# Side-chain requirements of an antibody Fv against A-type ATP synthase subunit F

A surface that mixes carboxylates with exposed hydrophobic groups poses a chemical problem: a binder must cover the nonpolar atoms while compensating any charges it removes from water. The site considered here, on subunit F of an archaeal A-type ATP synthase, is such a surface, with glutamates lying among leucine, methionine and threonine side chains on helices and adjoining loops. A ranked series of antibody Fv designs samples it, each made from and compared with the current lead. All structures and binding effects are computed, and none has been measured experimentally.

Target sequence: MELAVVGNGEFVTGFRLAGIKKIFEVNNGELEPTVEKILEDREVGILVMHGDDLNGLPEMLRNTISESVEPTVVTLGGSGESSNLREKIKQSVGVDLWK

Starting Fv: VH: QITLKESGPTLVKPTQTLTLTCTFSGFSINDILIRPSWIRQPPGKALEWLALIKYDDDKRNNPSLKSRLTVTKDTSKNQVVLTMTNMDPVDTATYYCARAIVLRGLDYWGQGTLVTVSS VL: DIQMTQSPSSLSTSVGDRVTITCRASQGIRRRLAWYQQKPGKAPKLLIYEASRLQSGVASRFSGSGSGTDFTFTISSLQPEDVATYFCQQYFSIPSTFGQGTKLEIK

Here is the predicted structure of the unmutated complex.
Amino acid sequence: MELAVVGNGEFVTGFRLAGIKKIFEVNNGELEPTVEKILEDREVGILVMHGDDLNGLPEMLRNTISESVEPTVVTLGGSGESSNLREKIKQSVGVDLWK
Amino acid sequence: QITLKESGPTLVKPTQTLTLTCTFSGFSINDILIRPSWIRQPPGKALEWLALIKYDDDKRNNPSLKSRLTVTKDTSKNQVVLTMTNMDPVDTATYYCARAIVLRGLDYWGQGTLVTVSS
Amino acid sequence: DIQMTQSPSSLSTSVGDRVTITCRASQGIRRRLAWYQQKPGKAPKLLIYEASRLQSGVASRFSGSGSGTDFTFTISSLQPEDVATYFCQQYFSIPSTFGQGTKLEIK
């Protein structure tokens, strides 16, 4: 199971420098096809993306992401940050690890 | 309302080519998560997955039938077409079109059409 | 190809009974497993996807569990309208494959 990151250059640069292998830098129009590809990637267990990018996706794709456990989708930045990660981990594990 | 409807011949002679069309209503087959799919079921037997086609015309065919299968789509008519060459009596089955969604399986099916292959 | 083996092949039981059907994959498929109900002369109907998620509009007496290779489908209290054949499907790898089915009847 691997971690993947999708986003613009500003978003992904820190993850790339930290040694994350599955970095998907996207430009205008590339986000939706790239997310679709990652959702079907058998090696990806966690997908990290910016909250604003998630919120800008079409409803069907957002609903699919919200149901996904493998991969678990985590948002960083924007209005959706951190609450998604904590809640998804609680749903997967059955306990709140941040207490 | 979501509907899927298969159309095409119900009787085919051995060696002939089968062409089936599926007409989809209530959603676009060009949605990035949707995988129009074909499945068949010989009488009294298990379902066999045949093929799917993606929004960008990427295709996946069952390897056991790969050279015999062609799947195409017409986005303007919201239709998908299955072509299967060199039909044989063992290909007698009910043919279904269905909608797959990424991570969800086949959530809507057509009613199916029985195709009989005999001389 | 990933082979899906269902058990039992047929089952006869009474209204109100708990029904359990199993499906085993020949290699790990994570949670990429669906369960279908098929009545004679009809297309299959999706009941469960991602091993355990109930499809919209499906009765809550149907449930599923498992991951990896071993999966279970349960009807908590059998109803007369549940007489059908039930299939599992893996959609982890191409070609997608189905179990051979379990025919469920009422005594």

Residues are numbered sequentially along each chain, without an antibody numbering scheme. In the starting model, heavy-chain I32, L33 and I34 rest against the target helices, while heavy-chain R35 and K54 pair with target E36, and heavy-chain R104 with target E67. The light chain meets target R42, E67 and E70.

## Heavy-chain I34→F/K54→F

The first design places phenylalanine at I34 in CDR-H1, which contacts target M60, and at K54 in CDR-H2, which forms a salt bridge with target E36. Predicted affinity falls sharply, and the starting design remains the lead. No reliable bound arrangement emerges. Crowding and the lost charge are both plausible causes, but their effects cannot be separated.

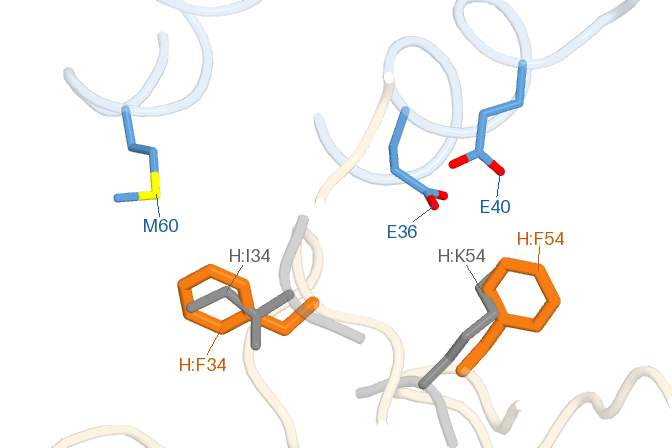
Heavy-chain I34→F/K54→F near target E36, E40 and M60, with old side chains gray, new ones orange and target residues blue. These views use one predicted model apiece and draw its polar contacts as dashes; the text follows the consensus of the predictions, so the two can differ.

## Heavy-chain V102→L

V102 in CDR-H3, which lies against target E40, is lengthened to leucine. The modelled interface improves, and this design becomes the current lead. Leucine retains the E40 contact and also reaches target E36 and L39. It probably fills the space between L39 and the methylene groups of the glutamates more completely than valine does.

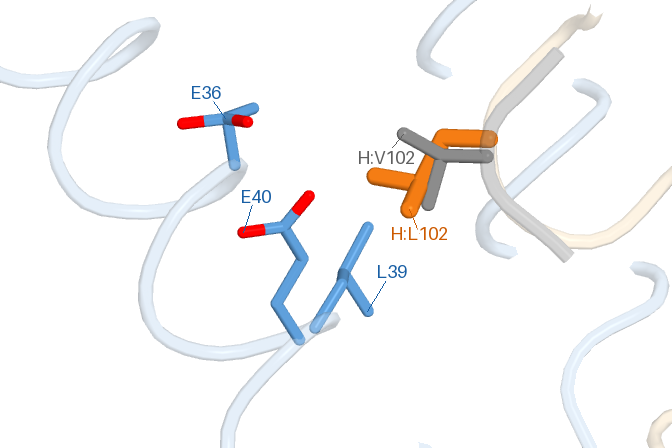
Heavy-chain V102→L beside target E36, L39 and E40.

## Light-chain R53→K

In CDR-L2, R53 rests on target E67 and donates a hydrogen bond to its backbone. Substituting lysine leaves predicted affinity essentially unchanged, and the mutation is not retained. Lysine preserves the hydrogen bond but loses the packing, while light-chain R31 gains a salt bridge to target E70. These differences may offset one another.

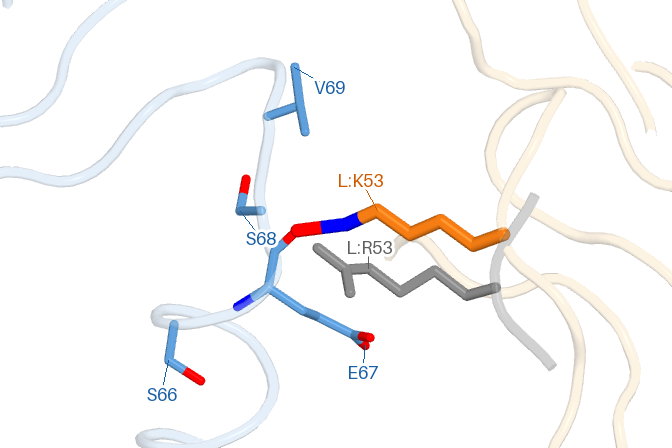
Light-chain R53→K with target S66, E67, S68 and V69.

## Heavy-chain R35→H / light-chain R30→Q

Two arginines change together. Heavy-chain R35, which bridges target E36 and E40, becomes histidine. Light-chain R30, which pairs with target E70, touches M1 and bonds to the backbone of R42, becomes glutamine. The modelled interaction gets much weaker, so the lead stands. The variant cannot be placed on the target with confidence. Removing two positive charges from an acidic interface is a likely cause.

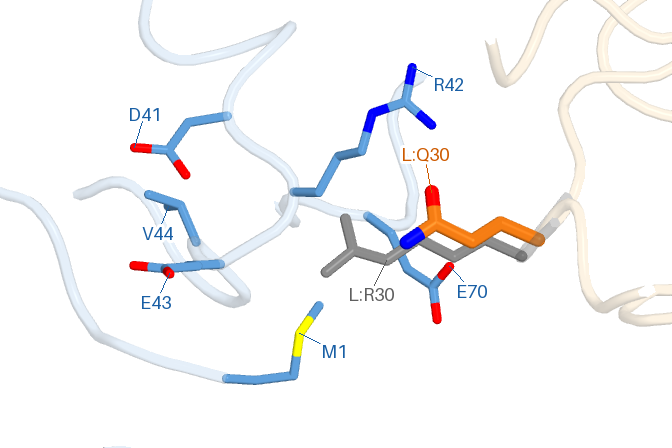
Light-chain R30→Q among target M1, R42, V44 and E70.

## Heavy-chain L102→Q

Glutamine replaces the leucine that contacts target E36, L39 and E40. This is predicted to impair binding, and leucine stays. Q102 hydrogen-bonds to the E36 backbone and still touches L39, but no longer lies closely against the glutamates. The new bond apparently does not repay the lost packing and the cost of dehydrating an amide.

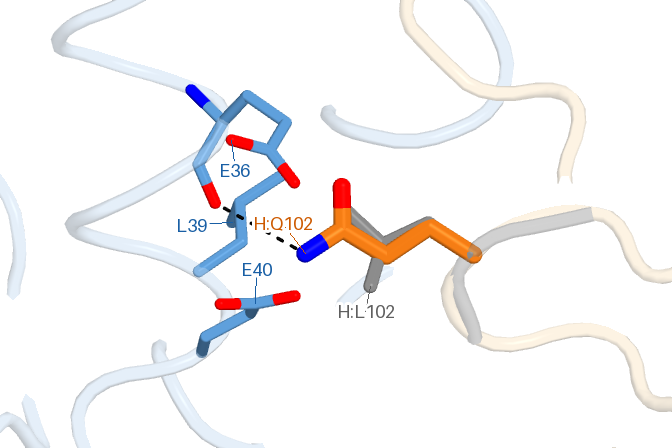
Heavy-chain L102→Q facing target E36, L39 and E40.

## Light-chain S93→R

S93 in CDR-L3, which only grazes target R42, becomes arginine. Predicted affinity holds about level, and the lead keeps serine. The new side chain brings its positive charge near R42. Any repulsion seems small, perhaps because both side chains are flexible and screened by water.

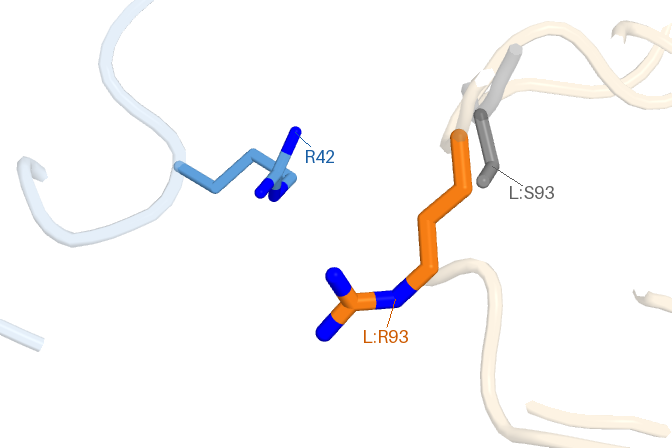
Light-chain S93→R next to target R42.

## Heavy-chain L33→V

In the current lead, L33 of CDR-H1 sits on target M60 and L61. When it is shortened to valine, predicted affinity rises, and the mutation is carried forward alongside L102. Valine keeps both hydrophobic partners, and heavy-chain L102 now also reaches target T64. The smaller residue may let the neighbouring loops settle more closely against the helix.

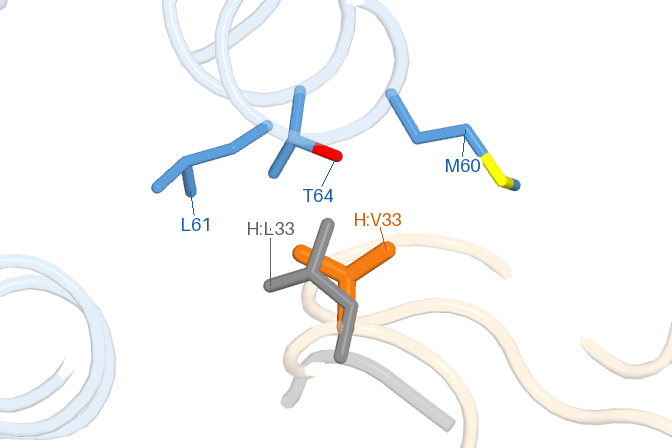
Heavy-chain L33→V with target M60, L61 and T64.

## Heavy-chain Y55→H/L103→Q

Histidine replaces Y55, a CDR-H2 residue at the fringe of target P33 and E36, and glutamine replaces L103, a CDR-H3 residue against target L39, T64 and S68. The modelled interaction is about as strong as before, and neither mutation is kept. H55 remains peripheral, whereas Q103 hydrogen-bonds to S68 and the L39 backbone. Polar bonds may thus substitute for packing at position 103.

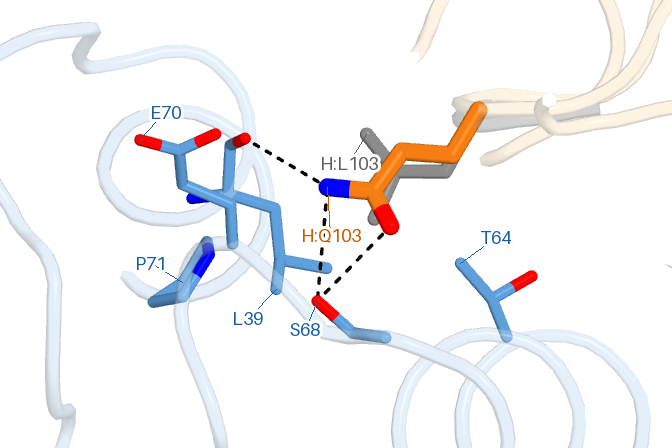
Heavy-chain L103→Q near target L39, T64 and S68.

## Heavy-chain L102→R

Arginine is introduced where leucine touches target E36, L39, E40 and T64. The modelled interface deteriorates markedly, leaving the lead unchanged. R102 does form salt bridges with both glutamates and a hydrogen bond to the L39 backbone, but heavy-chain L103 loses its contact with L39. Confining a large charged group here probably costs more in desolvation and disturbed packing than the ion pairs return.

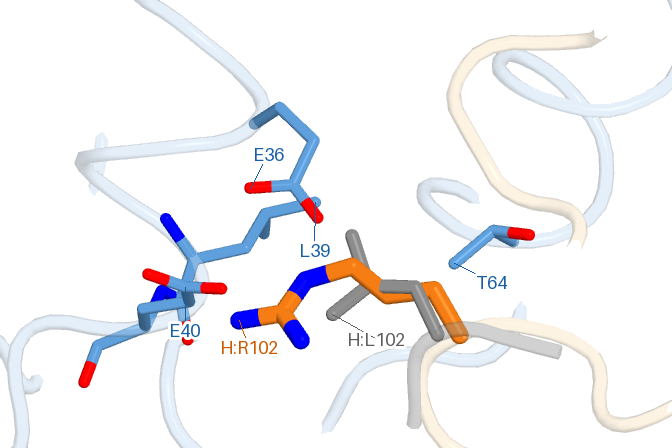
Heavy-chain L102→R amid target E36, L39, E40 and T64.

## Light-chain R53→K with heavy-chain V33 present

Lysine again replaces the arginine that lies on target E67 and bonds to its backbone. No appreciable change in binding is predicted, and arginine is retained. This time lysine keeps the packing and loses the hydrogen bond. Together, the two lysine designs suggest that either basic residue serves and that neither contact is decisive alone.

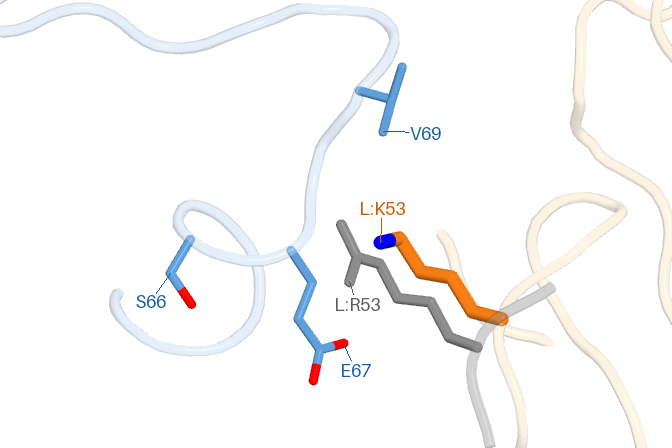
Light-chain R53→K beside target S66, E67 and V69.

## Heavy-chain R60→Y / light-chain S93→G

Heavy-chain R60 in CDR-H2, in marginal contact with target E40, becomes tyrosine, while light-chain S93, at the edge of target R42, becomes glycine. Predicted affinity scarcely moves, and the lead stands. Tyrosine finds no persistent partner, and glycine merely brushes R42. Neither original side chain appears to contribute much in this background.

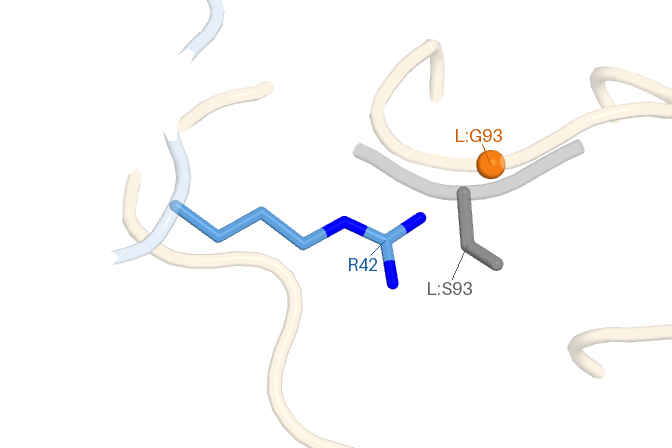
Light-chain S93→G near target R42.

## Heavy-chain I34→V/K54→A

This design shortens both I34, which touches target M60, and K54, which in the current lead pairs with target E36 and E40. The modelled interaction gets weaker, and both mutations are dropped. Valine still reaches M60, but alanine makes no lasting contact, and heavy-chain L102 loses its hold on E36. The missing salt bridges are the likeliest explanation, although the alanine mutation is not examined alone.

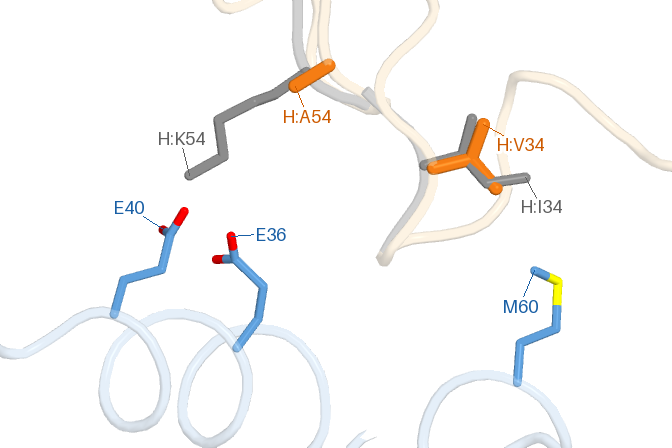
Heavy-chain I34→V/K54→A with target E36, E40 and M60.

## Light-chain R30→S

R30 in CDR-L1 forms a salt bridge with target E70 and hydrogen bonds to the target backbone at R42, V44 and E70. With serine in its place, predicted affinity is much the same, and the lead keeps arginine. Serine simply hydrogen-bonds to E70. The larger arginine network may yield little net energy because water competes for the same groups.

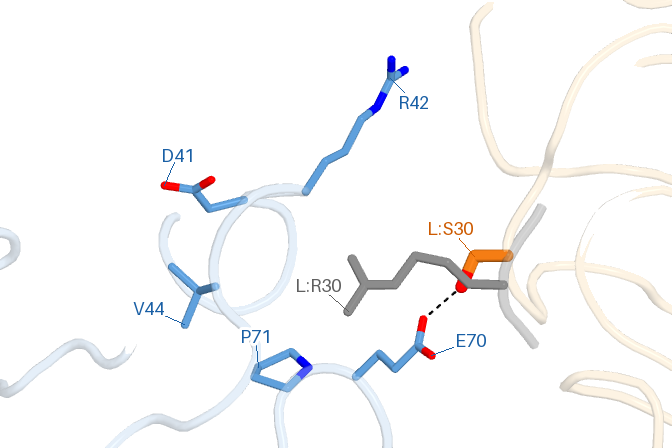
Light-chain R30→S among target R42, V44 and E70.

## Heavy-chain I32→V/D58→E

I32 in CDR-H1, which lies across target E32, P33 and E36, becomes valine, and D58 in CDR-H2, which has no stable target partner, becomes glutamate. The pair is predicted to improve binding, and both mutations enter the current lead. Valine gives up the P33 contact and E58 stays unengaged, while heavy-chain R60 gains a salt bridge to target E40. A small adjustment of the loops may be responsible, but it cannot be assigned to either mutation.

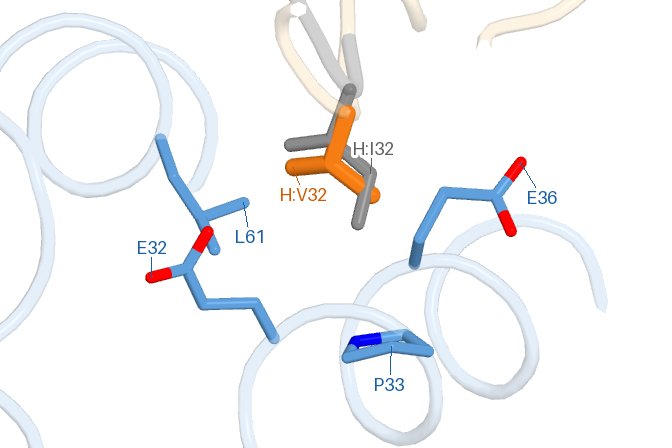
Heavy-chain I32→V near target E32, P33, E36 and L61.

## Heavy-chain R60→Y/L102→K

Tyrosine replaces R60, now paired with target E40, and lysine replaces L102, which contacts target E36, L39, E40 and T64. Predicted affinity falls steeply, and neither is adopted. Y60 disengages, while K102 pairs with E40 but loses E36. A penalty for burying charge would agree with the arginine result at position 102. The lost R60 bridge may also matter, since it is absent from the earlier background that tolerates tyrosine.

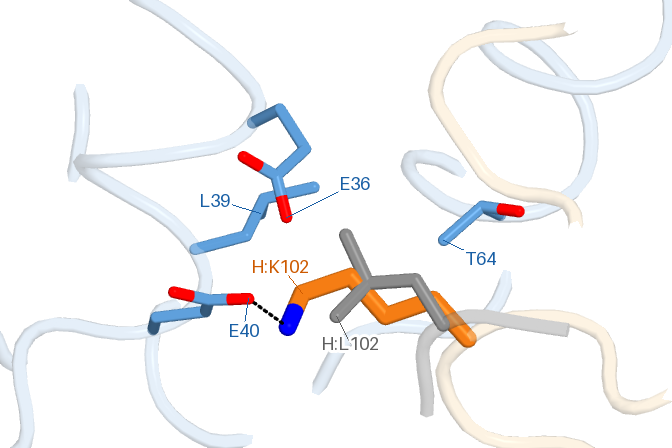
Heavy-chain L102→K facing target E36, L39, E40 and T64.

## Light-chain R31→F

R31 in CDR-L1, which makes no sustained contact in the current lead, is exchanged for phenylalanine. The modelled interface is neither clearly better nor worse, so the lead is unchanged. The ring settles against target V69, a contact that may be too exposed to add much.

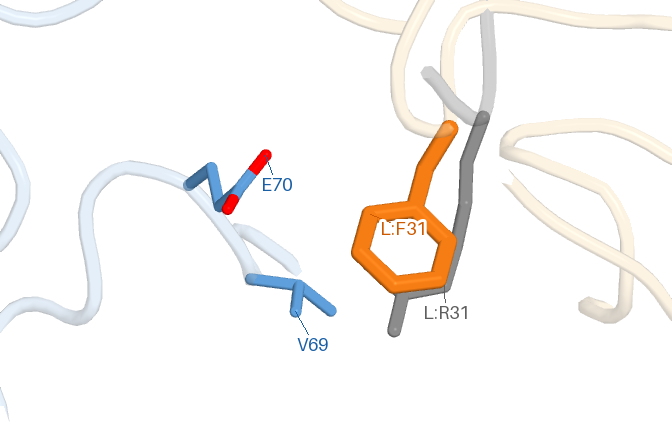
Light-chain R31→F beside target V69 and E70.

## Light-chain F92→M

Methionine replaces F92 in CDR-L3, which leans on target R42 and hydrogen-bonds to it through its own backbone. Predicted binding is comparable, and phenylalanine stays. Methionine preserves both interactions, suggesting that this position does not need an aromatic ring.

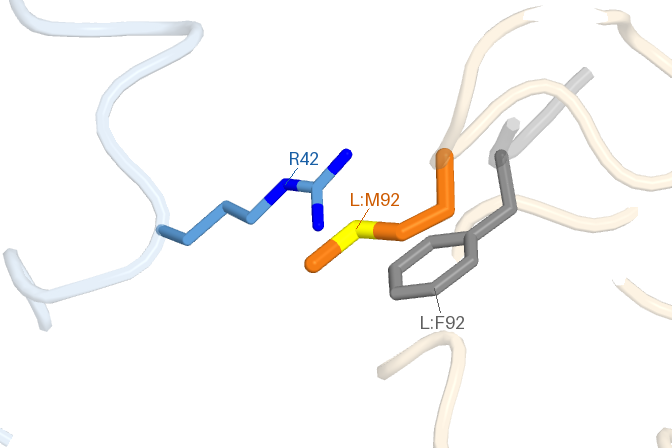
Light-chain F92→M with target R42.

## Heavy-chain L102→N

Asparagine takes the place of the leucine set among target E36, L39, E40 and T64. The mutation is predicted to impair binding severely and is not kept. The modelled complex is too uncertain for new contacts to be described. Because asparagine resembles leucine in shape but is polar, the result points to a need for nonpolar surface here.

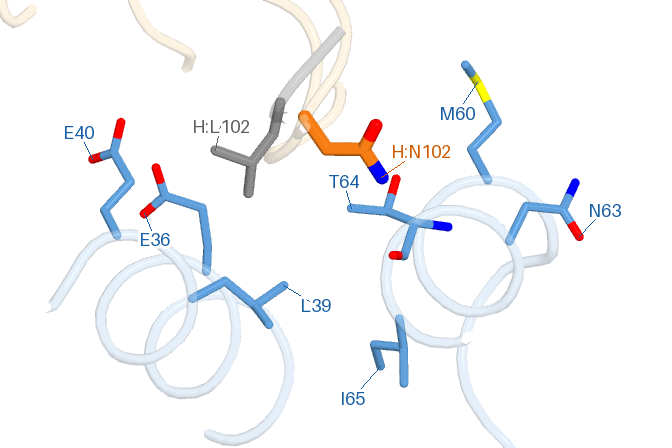
Heavy-chain L102→N, overlaid on the current lead's pose, near target E36, L39, E40 and T64.

## Heavy-chain I32→V/L33→V/D58→E/V102→L and the preferences of the site

The highest-ranked design carries these four heavy-chain mutations and an unchanged light chain. Its predicted affinity is far above that of the starting Fv, and its interface is modelled with confidence.

Final Fv: VH: QITLKESGPTLVKPTQTLTLTCTFSGFSINDVVIRPSWIRQPPGKALEWLALIKYDDEKRNNPSLKSRLTVTKDTSKNQVVLTMTNMDPVDTATYYCARAILLRGLDYWGQGTLVTVSS VL: DIQMTQSPSSLSTSVGDRVTITCRASQGIRRRLAWYQQKPGKAPKLLIYEASRLQSGVASRFSGSGSGTDFTFTISSLQPEDVATYFCQQYFSIPSTFGQGTKLEIK

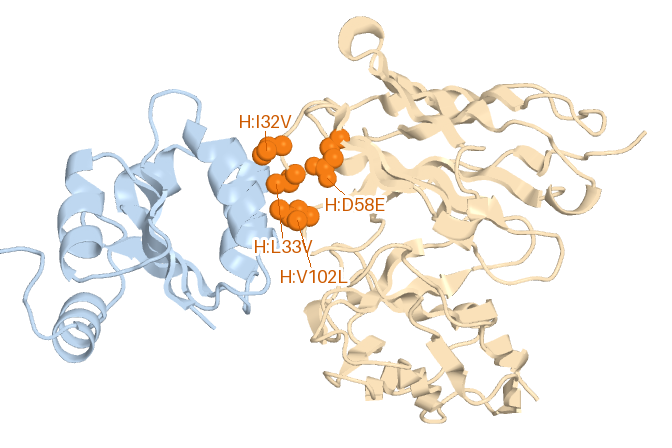
The final complex, with the target pale blue, the binder pale orange and side chains that differ from the start as orange spheres.

The predictions favor an aliphatic centre bordered by positive charge. The clearest preference is for leucine at heavy-chain position 102, against target E36, L39, E40 and T64. Compact aliphatic residues suit the adjacent hydrophobic patch, where heavy-chain V33, I34 and I101 cover target M60 and V33 also meets L61. Heavy-chain V32 and E58 are supported only as a pair.

Around this centre, heavy-chain R35, K54 and R60 pair with target E36 or E40, and heavy-chain R104 with target E67. Keeping these basic residues is the favored choice, although R104 is never varied and the others change only in double mutants. The light-chain positions sampled are more permissive: single mutations at 30, 31, 53, 92 and 93 leave predicted affinity about level.

The models argue against placing aromatic bulk at heavy-chain 34 and 54 together, and against stripping positive charge from around target E36 and E40. Most consistently, they disfavor amide or basic side chains at heavy-chain 102, where nonpolar packing outranks new hydrogen bonds and salt bridges despite the neighbouring glutamates.